Student: A tyrosine on this target touches both chains of the starting antibody fragment. The target is a helix-turn-helix transcriptional regulator from Bifidobacterium adolescentis: MQIIGYMTSHRKQHLEATDVAREFGYGREHFCRLFRKATGKTFKEFLTDLRLDDACRKLSGSSVSIASIARECGFPDTRALQTAVQRKYGIRAQEYRERYENRN

The starting Fv is: VH: QVQLQQSGADLVRPGASVKLSCTASGFSVSGYWMHWVKQRPEQGLEWIGRINAGNGEIKYAPKFQDKATLTADTSSNTAYLQLSSLTSEDTAVYYCGRIQPGDSWGQGTTLTVSS VL: DIVMTQSQKLMSTSVGDRVSITCKASQIVTSSLAWYQQKPGQSPKPLIYLGNKRHTGVPDRFTGSGSGTDFTLTINNVQSDDLADYFCLQHSSLPFTFGAGTKLELK

Computed backbone of the complex, before any changes:
């Protein structure tokens, strides 16, 4: 789906369902229904998952601060990143880093 | 060191219920998603559900919603899987795991349901 | 439910070979894809997380690749100790689902 490619490319920026719907010529309600049918997720859930993938890669592959990772990955703040990590993995971002850190 | 110690093998009759245990050491079950997975040789691995004892959240796979009950006891640091109305289809090895369904796995509990 | 398909149930190989085990998701799972190794009588052992990151202690001859729906576990320079079952897992959407597994055996 071209919409998913667009979200992947722009995931670090402020991105709203309304703006993406307009970009692809959809009304908002139609876009939201189509998006959920195609992906099984709301727009915001899917965007959070893309941002969380990036954040988890930075947590496991760098020493960049958790606050900086949140900003770099497009989370509104550090708490949003922590909430996303906790919802998905049941742990805080620092514990994710310690558990999955891959150093040579 | 993180360890998950599961209860021993069990042989039970059809129609009964059983409660399997998974005791954690090296971490508190209240801080993690604790997952349960069923394994049968020909049906592979099936995710049963997960529980976070700290916030009380529980999620089940739809297939197991009427079969399985997940509980946890923070004072004994133990997660439990209760299986009800047992049939031969419940004969399997059951694993507990934590975080994503198994960055650490228990050793497994073999359950045999036979008349 | 997201169906995870491992199209090859059994692969025969020789020590020193390079093998590739595939896993395809019926929907996008982004990088929420893990690989596990299981030997007879043992619990699954984690190999790969986030589609391509090795767990601590996993030899670098194990490589994960792919994203979205198409994922590959590659084992370079296969050793006799690598003969096992290999499963993928998606943890992007509930319920979490596993591939049916690929058994790696010696020719």
């Amino acid at each position: 789906m071209q919409i998913i490619g667009y979200m992947t490319s722009h995931r670090k920026q402020h991105l709203e369902a309304t703006d993406v719907a307009r970009e692809f010529g959809y009304g908002r309600e139609h876009f939201c229904r189509l998006f959920r049918k195609a992906t099984g997720k709301t727009f915001k859930e899917f965007l959070t998952d893309l941002r969380l993938d990036d954040a988890c890669r930075k947590l496991s592959g760098s020493s960049v601060s958790i606050a900086s990772i949140a900003r770099e990955c497009g989370f509104p703040d550090t708490r949003a990143l922590q909430t996303a990590v906790q919802r998905k993995y049941g742990i805080r971002a620092q514990e994710y880093r310690e558990r999955y850190e891959n150093r040579n | 060191q993180v360890q998950l110690q599961q209860s021993g093998a069990d042989l039970v009759r059809p129609g009964a219920s059983v409660k399997l245990s998974c005791t954690a050491s090296g971490f508190s079950v209240s801080g993690y998603w604790m997952h349960w997975v069923k394994q049968r040789p020909e049906q592979g691995l099936e995710w049963i559900g997960r529980i976070n004892a700290g916030n009380g959240e529980i999620k089940y796979a739809p297939k197991f919603q009427d079969k399985a009950t997940l509980t946890a006891d923070t004072s004994s640091n133990t997660a439990y899987l209760q299986l009800s109305s047992l049939t031969s289809e419940d004969t399997a090895v059951y694993y507990c795991g934590r975080i994503q369904p198994g960055d650490s796995w228990g050793q497994g509990t073999t359950l045999t349901v036979s008349s | 439910d997201i169906v995870m398909t491992q199209s090859q149930k059994l692969m025969s190989t020789s020590v020193g070979d390079r093998v590739s085990i595939t896993c395809k998701a019926s929907q996008i799972v982004t990088s929420s894809l893990a690989w596990y190794q299981q030997k007879p009588g043992q619990s699954p052992k984690p190999l790969i997380y986030l589609g391509n990151k090795r767990h601590t202690g996993v030899p670098d001859r194990f490589t994960g690749s792919g994203s979205g729906t198409d994922f590959t576990l590659t084992i370079n320079n296969v050793q006799s100790d690598d003969l096992a079952d290999y499963f993928c897992l998606q943890h992007s959407s509930l319920p979490f689902t596993f591939g049916a597994g690929t058994k790696l055996e010696l020719k």

How do I read the site?

Tutor: That tyrosine is Tyr89. Binder residues carry VH or VL, numbered sequentially along each chain; unprefixed residues are the target's. All structures and outcomes here come from modelling, and none has been checked by experiment.

Student: If VL Ser32→Leu, VL Asn52→Gln and VL Ser93→Ala were the only differences from the start, would predicted binding remain the same?

Tutor: No, it would fall sharply, with no reliable placement on the target. Originally, VL Ser32 in CDR-L1 hydrogen-bonds to Lys88 and VL Asn52 to Arg57, while VL Ser93 only grazes Lys41. Leucine cannot make serine's bond, which may contribute. The starting design stays.

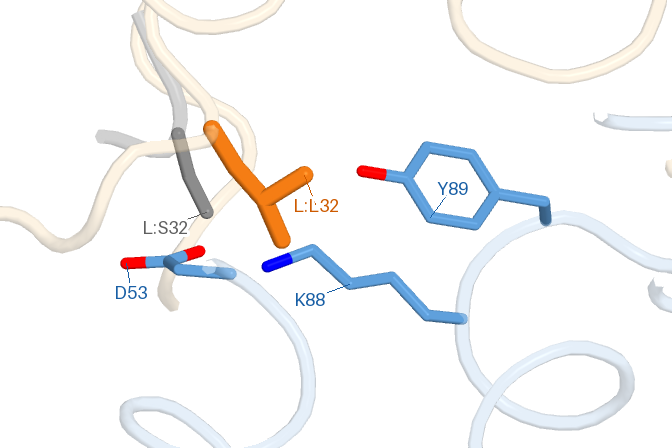
VL Ser32→Leu, overlaid on the earlier pose near Asp53, Lys88 and Tyr89, with the old side chain gray, the new orange and target residues blue. These views use one predicted model apiece and draw its polar contacts as dashes; the text counts only contacts that most of the models share.

Student: Weaker or stronger: the mutant with VH Trp33→Phe, VL Ile28→Pro and VL Ser31→Thr?

Tutor: Stronger, by prediction, making it the best design so far. VH Phe33 in CDR-H1 gives up tryptophan's bond to the Arg87 backbone but adds Lys88 to its packing against Tyr89 and Gly90. VL Pro28 keeps Phe46 and trades Ile4 for Thr39. VL Thr31 adds a side-chain hydrogen bond to Asp53. Any of these could help.

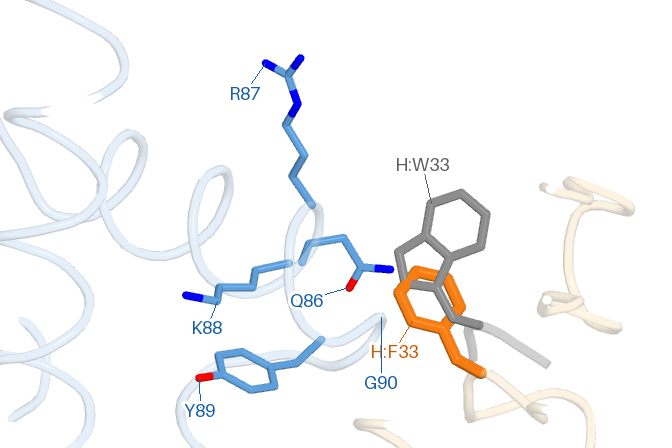
VH Trp33→Phe beside Arg87, Lys88, Tyr89 and Gly90.

Student: Do VH Arg50→Met and VL Tyr49→Phe leave binding intact?

Tutor: No, they severely impair predicted binding, and both are dropped. VH Arg50 only brushes Arg87 and Lys88; methionine makes no lasting contact. In the framework, VL Phe49 still rests against Ser60 and Tyr100 but lacks the hydroxyl that bonds to Ser60, a plausible cost.

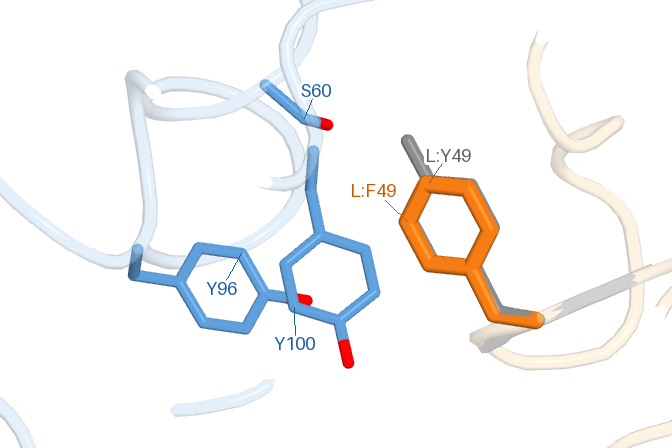
VL Tyr49→Phe near Ser60, Tyr96 and Tyr100.

Student: With VH Asp103→Met and VL His91→Ala, would binding match the best design so far?

Tutor: No, it is predicted to drop steeply, and the model cannot settle on a complex. VH Asp103 lies against Tyr100, and VL His91 in CDR-L3 against Tyr89. Alanine probably cannot cover that ring as histidine does. Neither replacement stays.

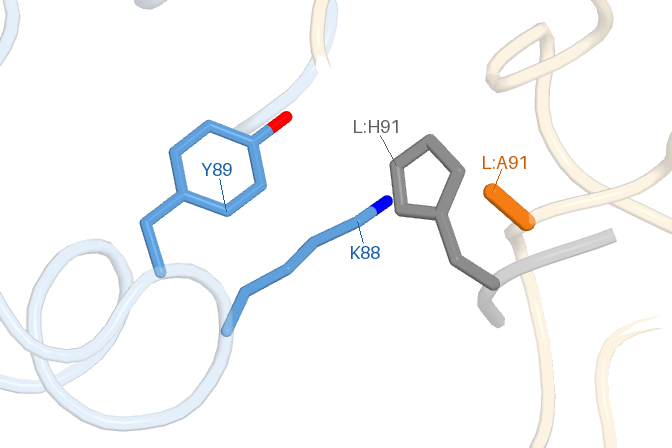
VL His91→Ala beside Lys88 and Tyr89.

Student: Weaker or stronger with VH Arg50→Lys and VL Thr31→Ser?

Tutor: Predicted weaker, so both are discarded. VH Lys50 remains peripheral. VL Ser31 loses the side-chain bond to Asp53, and VL Leu50 stops packing there. Both serine and threonine have a hydroxyl, so threonine's methyl may help orient it.

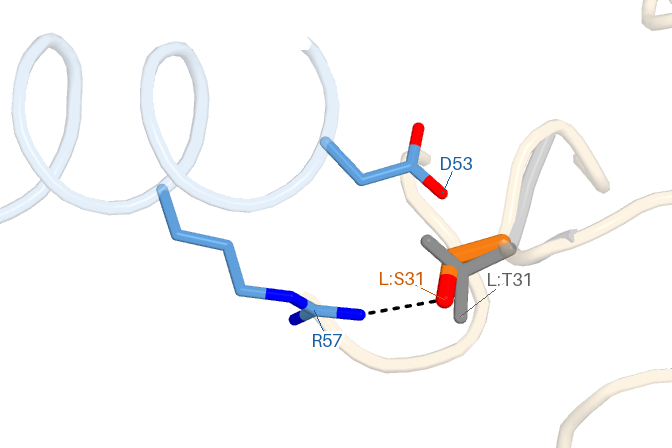
VL Thr31→Ser beside Asp53 and Arg57.

Student: Does binding survive VH Arg98→Pro and VL Pro28→Ser?

Tutor: Yes, it improves in the prediction, giving a new best design so far. Proline removes a positive charge in CDR-H3 next to Arg99, probably easing repulsion. VH Pro101 gains packing on Tyr89, Ile91 and Tyr96, though VH Tyr32 loses Glu95. VL Ser28 keeps Phe46 but loses Thr39; its own effect is unknown.

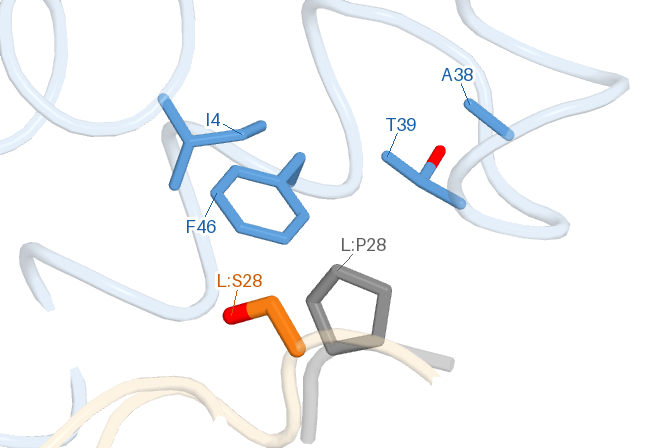
VL Pro28→Ser near Ile4, Thr39 and Phe46.

Student: If VH Pro101→His and VH Ser104→Gly were added, would binding stay the same?

Tutor: No, it would be far weaker as modelled, with no dependable pose, so neither is kept. VH Pro101 nestles among Tyr89, Ile91, Tyr96 and Tyr100, whereas VH Ser104 only skims Arg99. Histidine may fit that hydrophobic cluster poorly, and both replacements could loosen the loop.

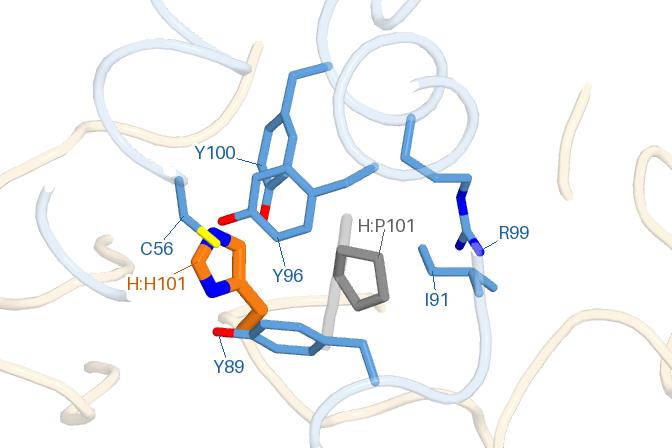
VH Pro101→His, overlaid on the earlier pose among Tyr89, Ile91, Tyr96 and Tyr100.

Student: Weaker or stronger with VL Thr30→Arg and VL Asn52→Asp?

Tutor: Much weaker, the model predicts, and its placement becomes uncertain. VL Thr30 packs against Phe46 and Leu50 while bonding to Asp53, a dual role that a long, charged arginine may not fill. VL Asn52 hardly reaches Arg57 beforehand. Both are set aside.

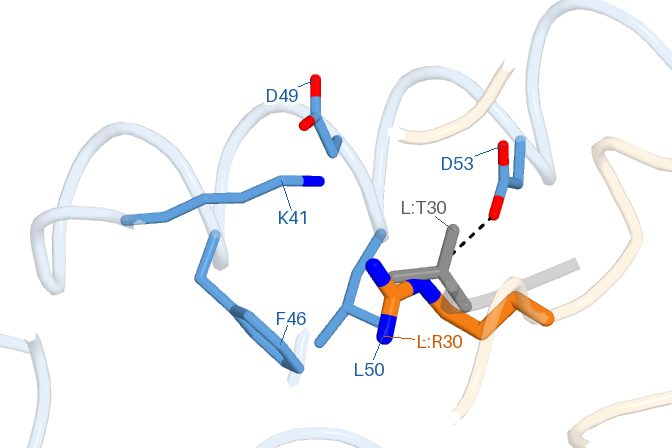
VL Thr30→Arg near Phe46, Leu50 and Asp53.

Student: Do VH Val29→Ile and VL Lys53→Ile leave binding intact?

Tutor: No, predicted binding suffers badly, and both are dropped. VH position 29 has no consistent target contact either way. VL Ile53 in CDR-L2 packs on Arg57, which lysine only grazes. VH Pro101 loses Tyr89, but hydrogen bonds form elsewhere, so the contacts hardly explain the loss.

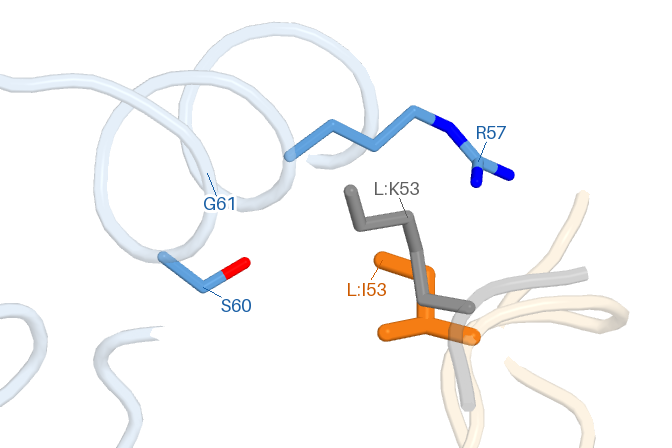
VL Lys53→Ile near Arg57, Ser60 and Gly61.

Student: Would binding remain the same with VH Tyr32→Asp and VL Thr31→Val?

Tutor: No, the computed decrease is large, so neither stays. VH Asp32 keeps Ile91 and replaces packing on Arg99 with a salt bridge. VL Val31 has threonine's shape without its hydroxyl, and loses the side-chain bonds to Asp53 and Arg57. The salt bridge apparently cannot offset the losses.

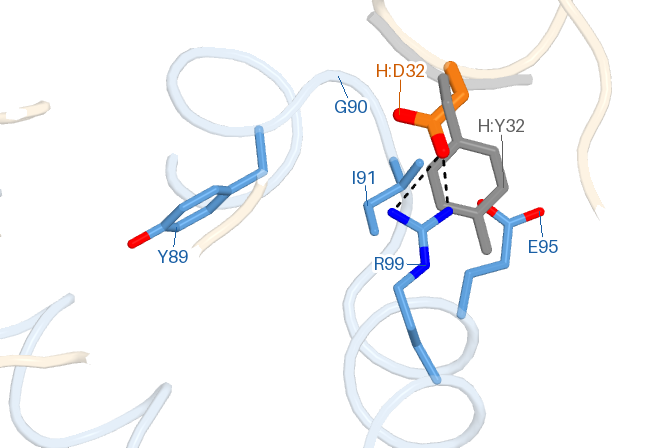
VH Tyr32→Asp near Ile91, Glu95 and Arg99.

Student: Weaker or stronger with VH Phe33→Tyr and VL Tyr49→Arg?

Tutor: Weaker in the model, and both are left out. VH Tyr33 adds a bond to the Arg87 backbone. VL Arg49 bonds to Ser60, Tyr96 and the Tyr100 backbone but no longer packs on Ser60. The added bonds may not repay burying polar groups, though the contacts leave this unresolved.

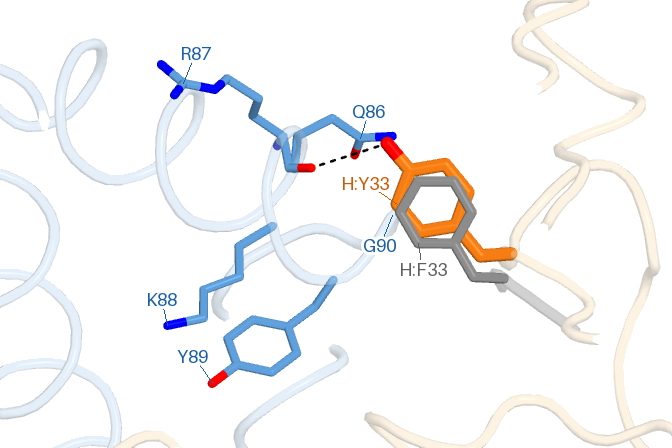
VH Phe33→Tyr beside Arg87, Tyr89 and Gly90.

Student: Is binding preserved with VH Ser104→Asp and VL Tyr49→Phe?

Tutor: No, predicted binding is greatly impaired, so neither is retained. VH Asp104 forms no stable contact, despite Arg99 nearby. VL Phe49 leaves Ser60 and Tyr100 for Arg103, and CDR-H3 loses contacts with Ile91 and Tyr100. Suspicion again falls on the missing hydroxyl, without isolating it.

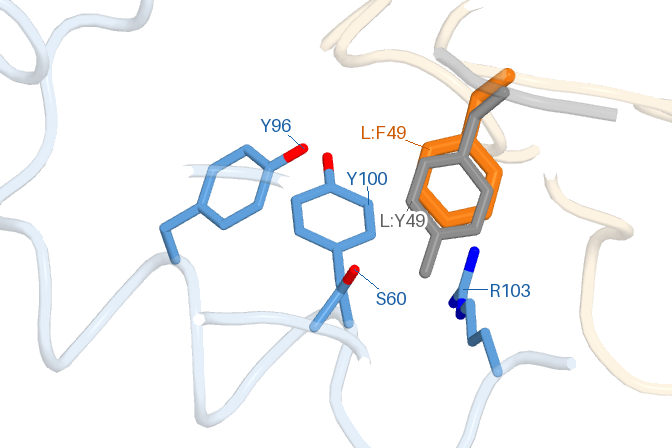
VL Tyr49→Phe near Ser60, Tyr100 and Arg103.

Student: If VH Tyr32→Val and VL Ser32→Trp were the only differences, would binding be unchanged?

Tutor: No, it is expected to fall heavily, and no convincing complex emerges. VH Tyr32 covers Ile91 and Arg99, perhaps beyond valine's reach. VL Ser32 bridges Asp53 and Lys88 with hydrogen bonds, where tryptophan is probably too bulky. Both are discarded.

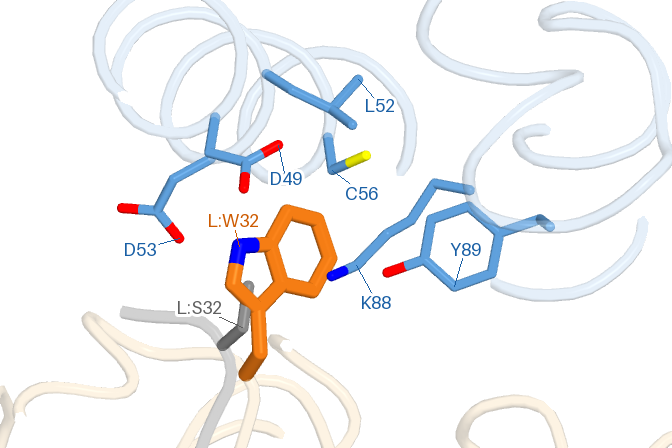
VL Ser32→Trp near Asp53, Lys88 and Tyr89.

Student: Weaker or stronger with VL Ser28→Ala and VL Ser32→Leu?

Tutor: Far weaker by prediction, again without a trustworthy pose, so both go. VL Ser28 only packs on Phe46, which alanine could plausibly do. Losing the VL Ser32 hydroxyl between Asp53 and Lys88 is the likelier cause, since every larger, hydrophobic residue tried there accompanies this result.

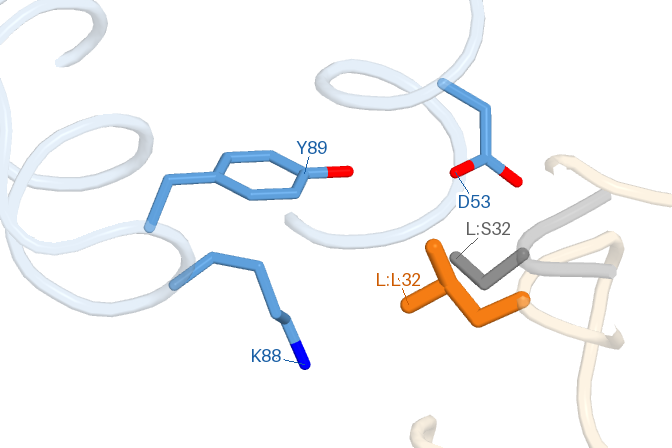
VL Ser32→Leu beside Asp53, Lys88 and Tyr89.

Student: Do VH Phe33→Tyr and VL His55→Tyr leave binding intact?

Tutor: No, modelled binding is much poorer, and neither is kept. VH Tyr33 preserves packing on Tyr89 and Gly90. VL Tyr55 loses histidine's packing on Tyr100 and merely brushes Arg103, while VH Gln100 loses its bond to Tyr100. The larger ring may disturb that region.

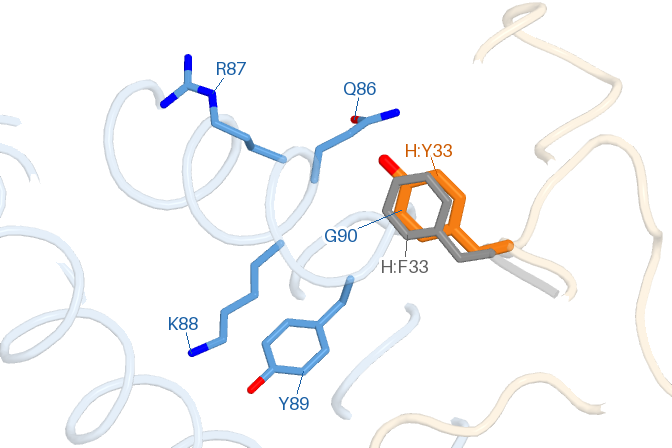
VH Phe33→Tyr near Lys88, Tyr89 and Gly90.

Student: With VL Ser28→Pro and VL Lys53→Gln, would binding remain the same?

Tutor: No, it would increase in the prediction, making this the best design so far. VL Pro28 keeps the Phe46 contact and may stiffen CDR-L1. VL Gln53 packs on Arg57 without lysine's like charge. Isoleucine does that too, in a much poorer mutant, so polarity or the accompanying replacements may matter.

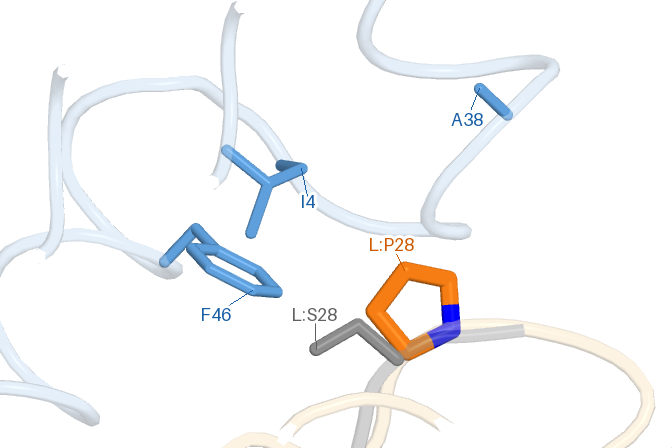
VL Ser28→Pro near Ile4, Ala38 and Phe46.

Student: Weaker or stronger with VH Phe33→Trp and VH Gly102→Ile?

Tutor: Predicted weaker, so both are dropped. VH Trp33 loses packing on Lys88. VH Ile102 loses glycine's backbone bond to Tyr100, and VH Gln100 and VH Pro101 also lose contacts. Isoleucine may reshape the loop, at a cost that a new salt bridge from VH Asp103 to Arg99 does not cover.

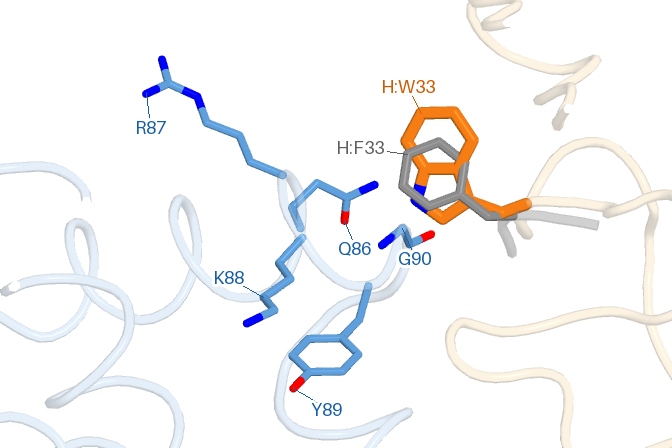
VH Phe33→Trp beside Lys88, Tyr89 and Gly90.

Student: Which design is best overall?

Tutor: The one carrying VH Trp33→Phe, VH Arg98→Pro, VL Ile28→Pro, VL Ser31→Thr and VL Lys53→Gln. It is predicted to bind far better than the start, with a confidently modelled interface: VH: QVQLQQSGADLVRPGASVKLSCTASGFSVSGYFMHWVKQRPEQGLEWIGRINAGNGEIKYAPKFQDKATLTADTSSNTAYLQLSSLTSEDTAVYYCGPIQPGDSWGQGTTLTVSS VL: DIVMTQSQKLMSTSVGDRVSITCKASQPVTTSLAWYQQKPGQSPKPLIYLGNQRHTGVPDRFTGSGSGTDFTLTINNVQSDDLADYFCLQHSSLPFTFGAGTKLELK

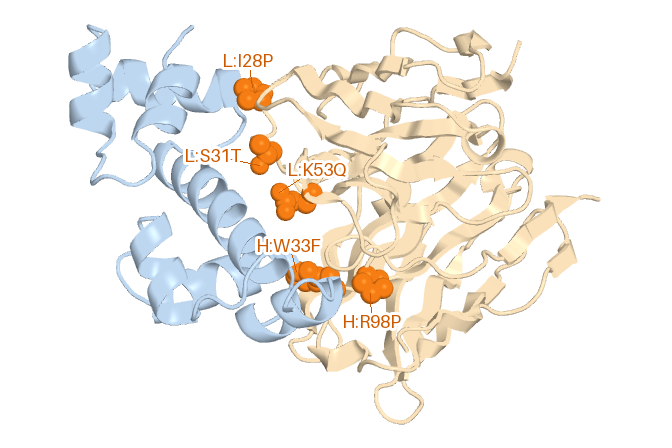
The whole final complex, with the target pale blue, the binder pale orange and side chains that differ from the start as orange spheres.

Student: What does this target want from a binder?

Tutor: No replacement is tested alone, so these are inferences. Around Asp53, Arg57 and Lys88, the predictions favor small hydroxyl side chains: VL Thr30, VL Thr31 and VL Ser32. Around Tyr89, Ile91 and Tyr100, they favor close-fitting rings: VH Tyr32, VH Phe33, VH Pro101, VL His55 and VL His91. VL Tyr49 supplies both a ring for Tyr100 and a hydroxyl for Ser60, and VH Gly102 offers Tyr100 its backbone. Uncharged VH Pro98 and VL Gln53 suit Arg99 and Arg57, while VL Pro28 meets Phe46.

The predictions argue against bulk at VL 32 or VH 102, removing those hydroxyls, placing positive charge beside the target's arginines, and giving up snug packing merely to add a hydrogen bond or salt bridge.